The starting design is a 92-residue minibinder that lays its N-terminal loop and its first and fourth helices against strands and loops of the target, a phage gp6-like head-tail connector protein from Brevibacillus. All structures and binding effects here are computed by a model that scores the interface, and none is measured.

Target: MAMKLVVKPTQEPITLEEMKAYLRIDDNEFDDVIPSLIQAAVEHCEIYQNRAYITQAWEITFDHFPQSYIKIPKPPLQEVVGITFIDKDGNQIAWGPENYIVDNYSEPGRIVLAHGKTWPSVTLQPINGVRIQFVAGYGDPTDIPERVKQAIKIFVAHRFEFPESEDVPAVVYSLLRPTRISPL

Starting binder: QKKKSKKQRKQVFKAMVMFLLSQLMQDRGGDSDKDSKKLKDDTQRITKEMAKGKFDPKAVVEAIKKYSKNPKEAKYLESLLDNAVASYESLQ

Folding the sequences together gives this model.
């Protein structure tokens, strides 16, 4: 399985002004520093939890037709954009949504064949012949769990106070662990 | 499939369209590529129309036809657009 972020989030879970309020900063002296700290904290927390926070789009690839359901990484799964296959001759074969069912209740999300459907009778290219495009995340900043926002704020505050430290406060992990997804 | 609010459906649909447009821009020669500059302009126009709630799928179809690198890419992206439109319409 290979993964590629295709559409980046257009926002962060917390704003510069929210973070300044948390840090009790009243001026603009750090307006060029704090956003990068937020971005780094968000990336770290997303990696730790194996989740997407703000709405973003990914592509995943597999070498073979799956034997059962397909697990979709980076929950919550919002929508499947499409499924395509690449055959031995390089032809892209679109796989219509009537052929599969999407489970976005589960974390990770899942895709299964619809009743009575089969995988296409084609020889896949040797690698990355199955392609799935999906949209993932909680939504916009108002949809992000407060525990996640708190973890991000604590992480940013620590990096702001100790810029050369590689440590992450243990409370960040305590806040994130209950909704952490195991790696696929 | 879990139901989405109107806000969530709009946000997801925008992300799906942006996915398609980003595929067109992949592996292009930057600002010196004449088509790359036109694609950036068309992408900005489509994005503005979506933000205003005025989305016409024909604009994306035209971009796919105009800017796809080969017929295989065009077919791929058209199938993804068809899925995105069908998904958006079905979520009512």

On binder helix 1, Val12, Ala15, Met16 and Phe19 cover a patch that includes the target's Val6, Val7, Val81 and Val135. On helix 4, Tyr76 hydrogen-bonds to target Glu59 and Gln133. Every mutation is in the binder, and each mutant is compared with the baseline, the best design so far.

Q: What does M18V/Q23W do?

A: It is computed to be strongly unfavorable. Helix 1 residues Met18 and Gln23 rest on target Val7 and graze target Val6 and Arg131, respectively. The mutant cannot be placed reliably, so the effects of shortening one and enlarging the other remain unresolved.

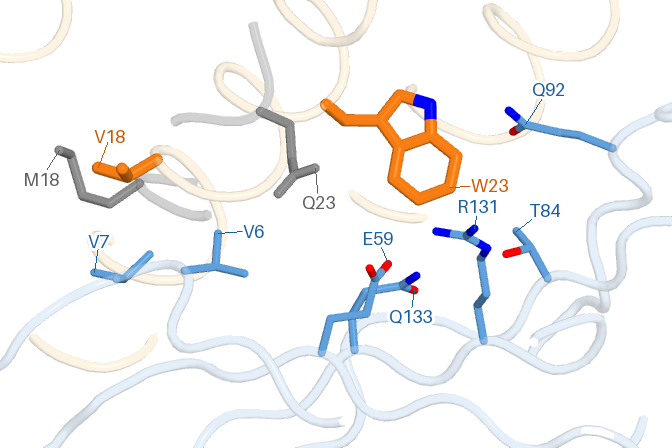
M18V/Q23W near target Val6, Val7 and Arg131, with old side chains gray, new ones orange and target residues blue. Each close-up shows one of several predicted models, with close polar atoms joined by dashes; some don't hold up in repeat predictions, and the text doesn't count them.

Q: How does K4Y/Y76W compare?

A: The score is essentially unchanged. In the binder's loop, Tyr4 still lies against target Gln78 but lacks lysine's salt bridge to Glu79. Trp76 trades hydrogen bonds to target Glu59 and Gln133 for one to Thr84. Gains and losses may cancel.

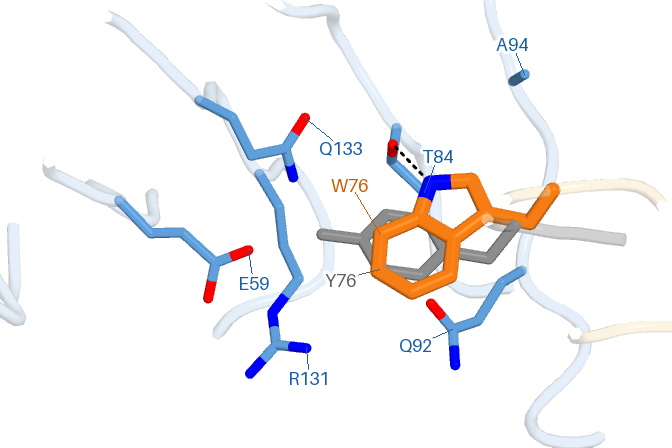
Y76W beside target Glu59, Thr84, Gln92 and Gln133.

Q: What about Q8K?

A: It is expected to hurt. Gln8, in helix 1, only brushes target Tyr138, yet lysine leaves the binding mode uncertain. The contacts do not explain why.

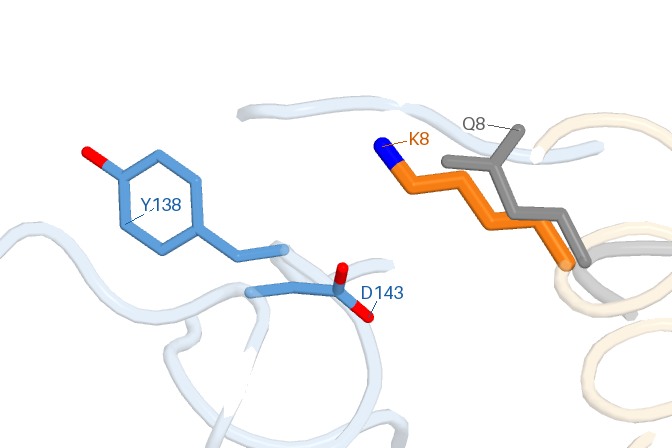
Q8K near target Tyr138 and Asp143.

Q: How does K7R/A15L/M18L/Y76H fare?

A: It is far inferior by the score, and no dependable pose emerges. Binder Lys7 normally pairs with target Asp140 and Asp143, while Ala15 sits against Val135. Leucine might crowd that spot, or the shorter His76 might miss tyrosine's partners, but no mutation can be singled out.

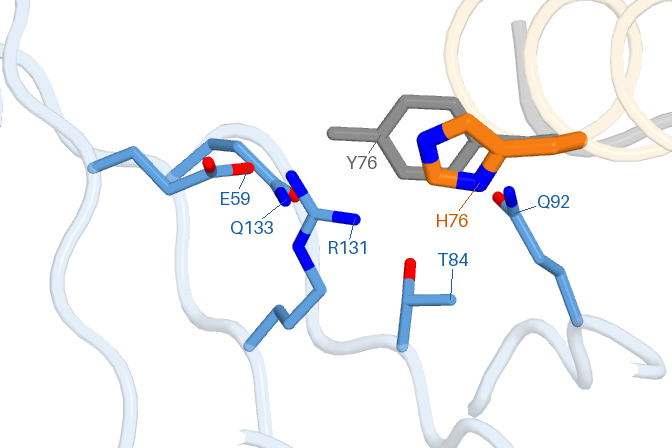
Y76H near target Glu59, Thr84 and Gln133.

Q: What happens with Q1S?

A: The computed effect is neutral. The binder's first residue exchanges a hydrogen bond to target Glu79 for one from its own backbone to Tyr105, a bond that needs no particular side chain.

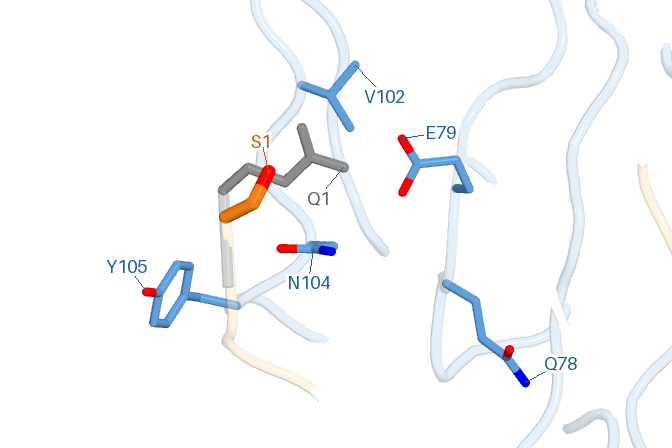
Q1S near target Glu79 and Tyr105.

Q: What follows from M18R?

A: It is computed to be favorable and becomes the baseline. Arginine packs against target Val7 as methionine does, presumably using its hydrocarbon stem. Elsewhere, binder Gln1 gains contact with target Val102 and binder Lys72 loses its packing on Asn91. These shifts offer no clear explanation.

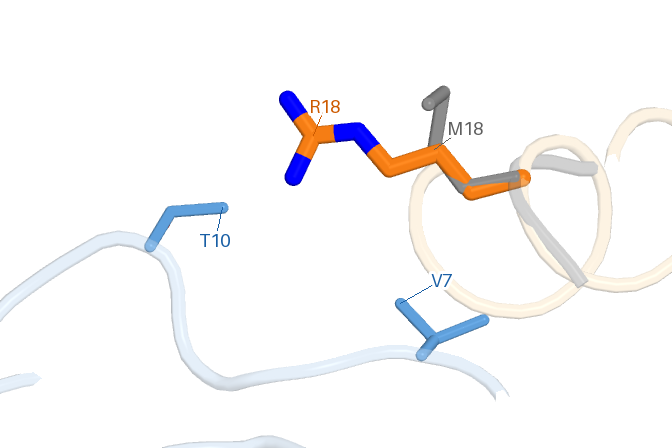
M18R beside target Val7 and Thr10.

Q: What is the effect of V12I/Q23K/Q26E/Y76W?

A: This mutant is far superior by the score, and all four mutations carry forward. Ile12 keeps valine's contacts with target Gln78 and Glu79. Two marginal glutamines become salt-bridge partners: Lys23 with target Glu59, despite lying near target Lys4, and loop residue Glu26 with that same lysine. Trp76 hydrogen-bonds to target Thr84 and spreads over Gln92 and Ala94. Matched charges and a broader ring plausibly contribute, though their shares are unknown.

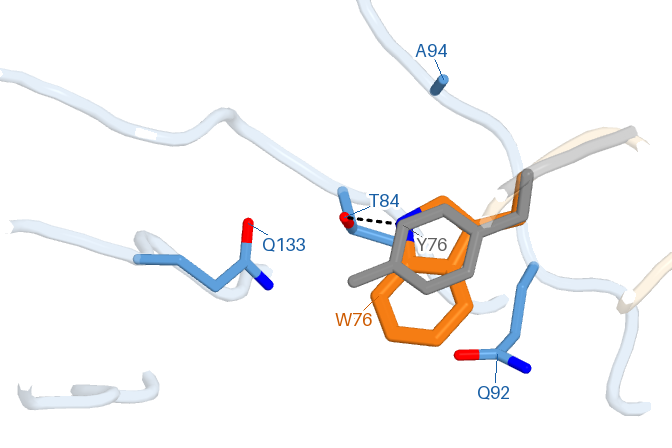
Y76W against target Thr84, Gln92 and Ala94.

Q: Where does K2Q/K72T stand?

A: The pair is expected to hurt. Gln2 stays against target Tyr105 but loses Asn104. On helix 4, Thr72 touches target Gln92 and gives up lysine's hydrogen bond to Asn91. Binder Lys7 also loses its bridge to target Asp143, so thinner polar anchoring may be responsible.

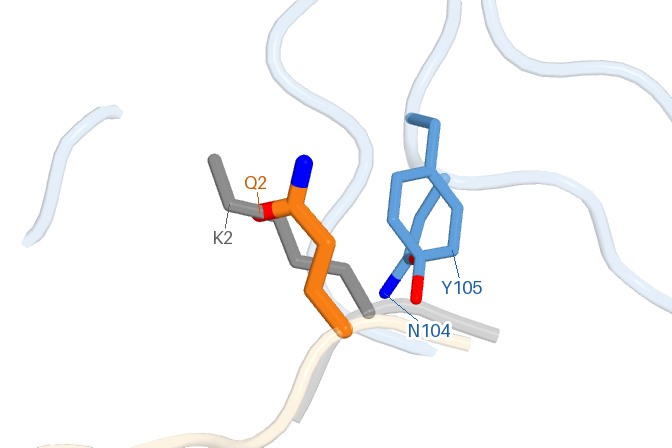
K2Q near target Asn104 and Tyr105.

Q: What does R18Y/L80I bring?

A: A strongly unfavorable computed result. Tyr18 still meets target Val7, and Ile80 on helix 4 actually packs more closely on Val81. Binder Lys2, Lys4 and Met16 lose packing on target Asn104, Gln78 and Glu79, respectively. The binder may sit differently, but the local contacts do not account for the drop.

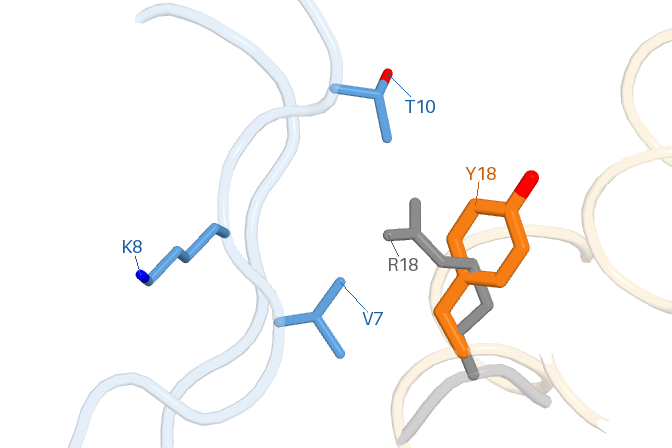
R18Y near target Val7, Lys8 and Thr10.

Q: How does M16A/K23Q turn out?

A: It is expected to hurt badly, and its placement is uncertain. Alanine lacks the reach that lets Met16 cover target Glu79 and Val81, while neutral glutamine cannot form Lys23's salt bridge to target Glu59. Either loss could matter.

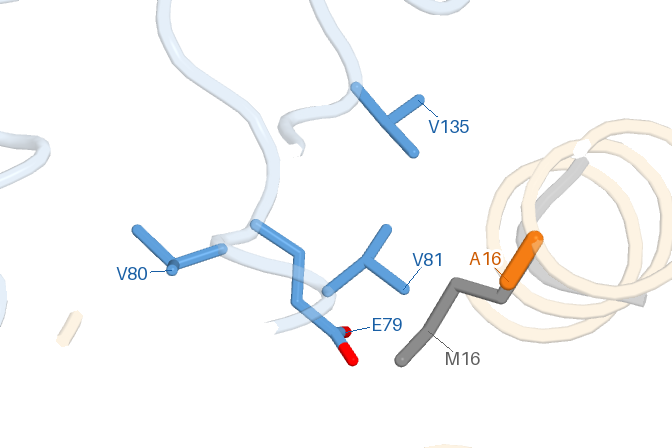
M16A near target Glu79 and Val81.

Q: What comes of K2G/I12V/R18H/S79A?

A: By the score, it falls far below the baseline. Gly2 lets go of target Asn104 and Tyr105, and binder Lys7 loses target Thr142 and Asp143. Val12 and His18 retain their predecessors' partners, while Ala79, like serine, only skims target Ala94. A looser N-terminus is a possible cause, since glycine adds flexibility and removes a side chain.

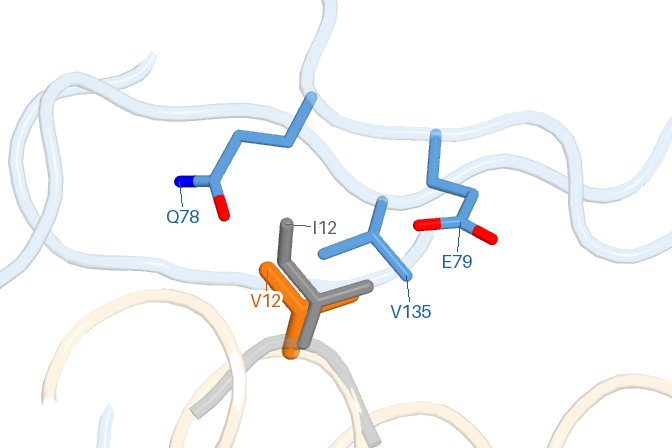
I12V beside target Gln78, Glu79 and Val135.

Q: And M16T/L80M?

A: This is computed to be unfavorable. Short, branched Thr16 leaves target Glu79 and hardly reaches Val81. Met80 does pack on Val81, but binder Trp76 and Asn83 lose their hydrogen bonds to the target. Together with the alanine mutant, this suggests that position 16 needs length, although neither tests it alone.

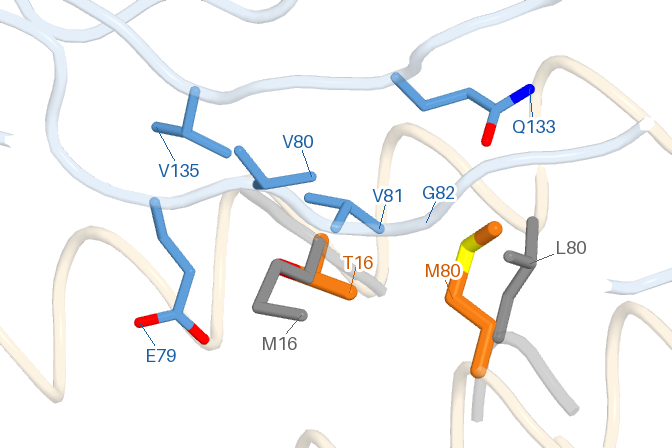
M16T/L80M around target Glu79, Val81 and Val135.

Q: How does K4Y/K72N perform?

A: It is expected to help, and both mutations join the baseline. Binder Lys4 by now only packs on target Gln78, whereas Tyr4 adds hydrogen bonds to that residue's backbone and to Asn104. Asn72 trades a hydrogen bond to target Asn91 for one to the Gln92 backbone and packs on both. Unlike in the earlier K4Y mutant, there is no salt bridge at position 4 to sacrifice, which may explain the difference.

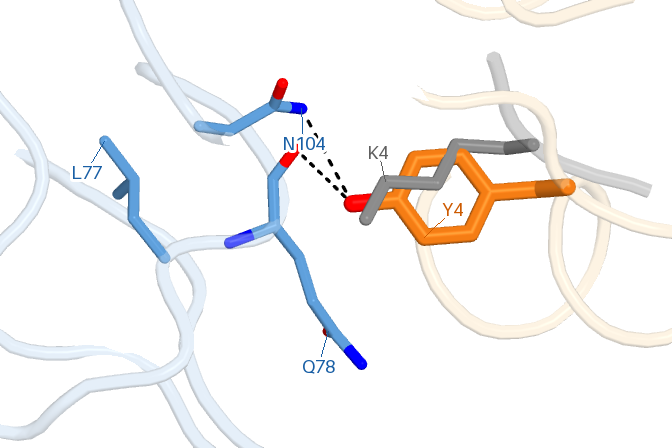
K4Y beside target Leu77, Gln78 and Asn104.

Q: What does S22P/N72I change?

A: The computed effect is heavily unfavorable, with no trustworthy pose. Binder Ser22 scarcely contacts target Val6, but proline could disrupt helix 1. Isoleucine's side chain also cannot replace Asn72's hydrogen bond to the target's Gln92 backbone.

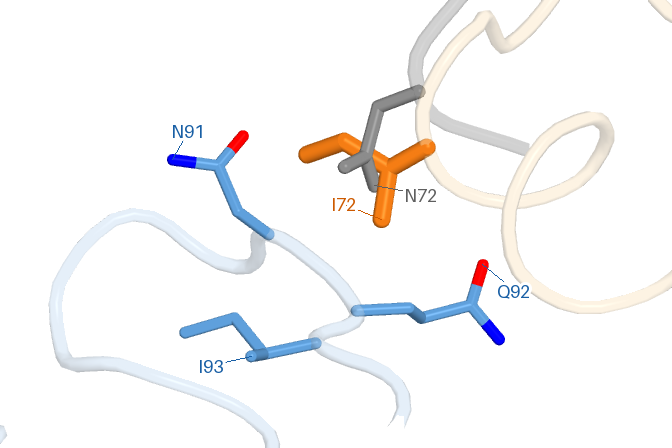
N72I, laid onto the earlier design's pose, near target Asn91, Gln92 and Ile93.

Q: What about R18W/E26W?

A: It is much inferior by the score, and the model cannot settle on a placement. One bulky ring replaces the flexible arginine at target Val7, and another removes the charge paired with target Lys4. Crowding or the lost salt bridge could be responsible.

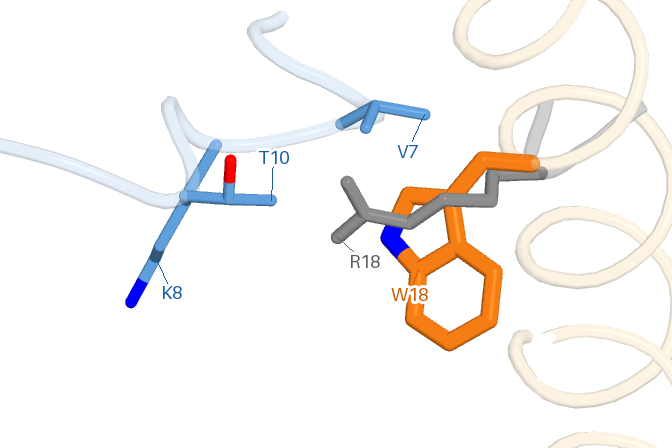
R18W near target Val7, Lys8 and Thr10.

Q: How does A15T compare?

A: It scores about level, so alanine stays. Thr15 keeps target Val135 and adds Val7, Thr55 and Gln56, but binder Phe19 loses Glu59 and Val81. The extra bulk seems to redistribute packing without improving it.

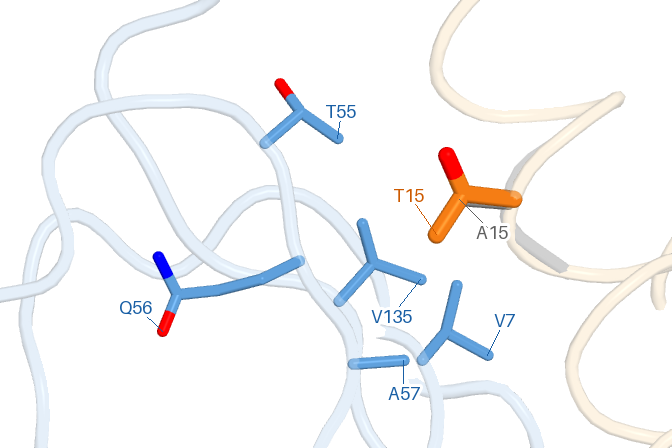
A15T among target Val7, Thr55, Gln56 and Val135.

Q: What results from Q1V/N72T?

A: The mutant is computed to be unfavorable. Val1 preserves the backbone hydrogen bond to target Tyr105. Thr72, however, loses target Asn91 and the bond to Gln92, which it now only grazes, making position 72 the likelier cause.

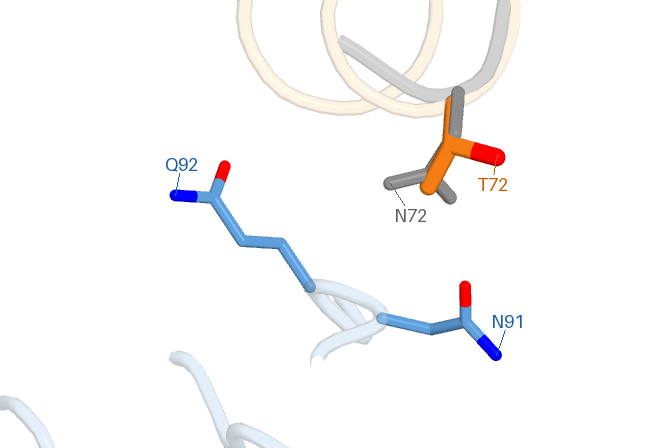
N72T near target Asn91 and Gln92.

Q: How does I12Q/K23T fare?

A: It is expected to hurt greatly and yields no reliable pose. Glutamine replaces the nonpolar side chain lying on target Gln78 and Glu79, and threonine removes the charge facing target Glu59. Their effects cannot be separated.

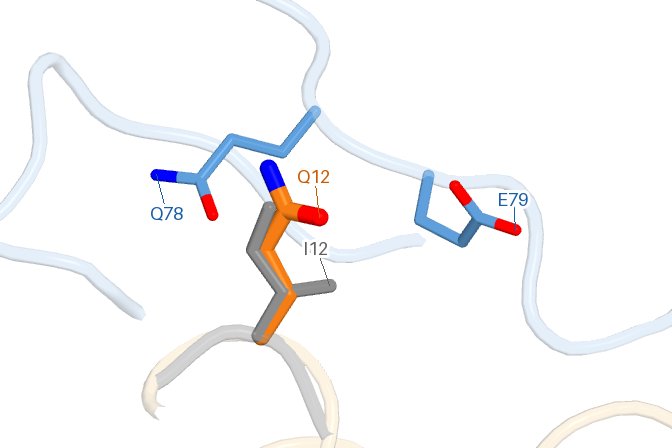
I12Q near target Gln78 and Glu79.

The best design overall carries K4Y/V12I/M18R/Q23K/Q26E/K72N/Y76W. It is far superior to the start by the score, and its interface is predicted with confidence.

Final binder: QKKYSKKQRKQIFKAMVRFLLSKLMEDRGGDSDKDSKKLKDDTQRITKEMAKGKFDPKAVVEAIKKYSKNPNEAKWLESLLDNAVASYESLQ

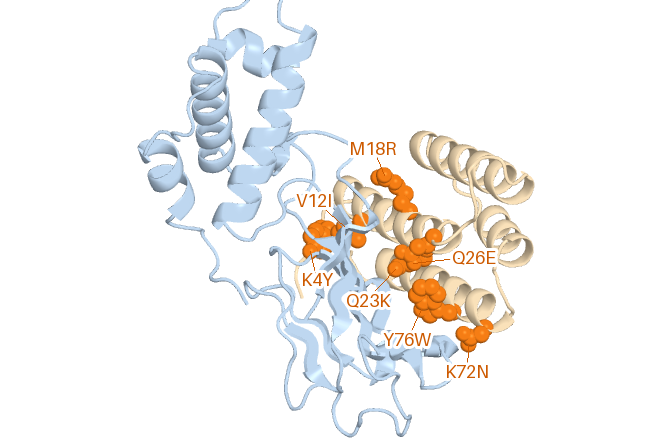
The final complex, with the target pale blue, the binder pale orange and side chains that differ from the start as orange spheres.

The predictions favor a nonpolar center on binder helix 1: Ile12 against target Gln78 and Glu79, a small residue at 15 against Val135, long Met16 over Val81, and Phe19 reaching Val6 and Val7. Arginine is the preferred residue at 18, the only gain traced to a single mutation. Around this center they favor complementary charges, with binder Lys7, Lys23 and Glu26 facing target Asp140, Glu59 and Lys4.

At the edges, they favor side chains that both pack and hydrogen-bond: binder Tyr4 at target Gln78 and Asn104, Asn72 at Gln92, and Trp76 at Thr84. Binder Lys2 rests on target Tyr105, while position 1 tolerates serine.

The computed results argue against lysine at binder position 8. More tentatively, because these mutations come in combinations, they argue against shortening Met16, replacing Lys2, neutralizing 23 or 26, aromatic rings at 18, threonine or isoleucine at 72, and proline in helix 1.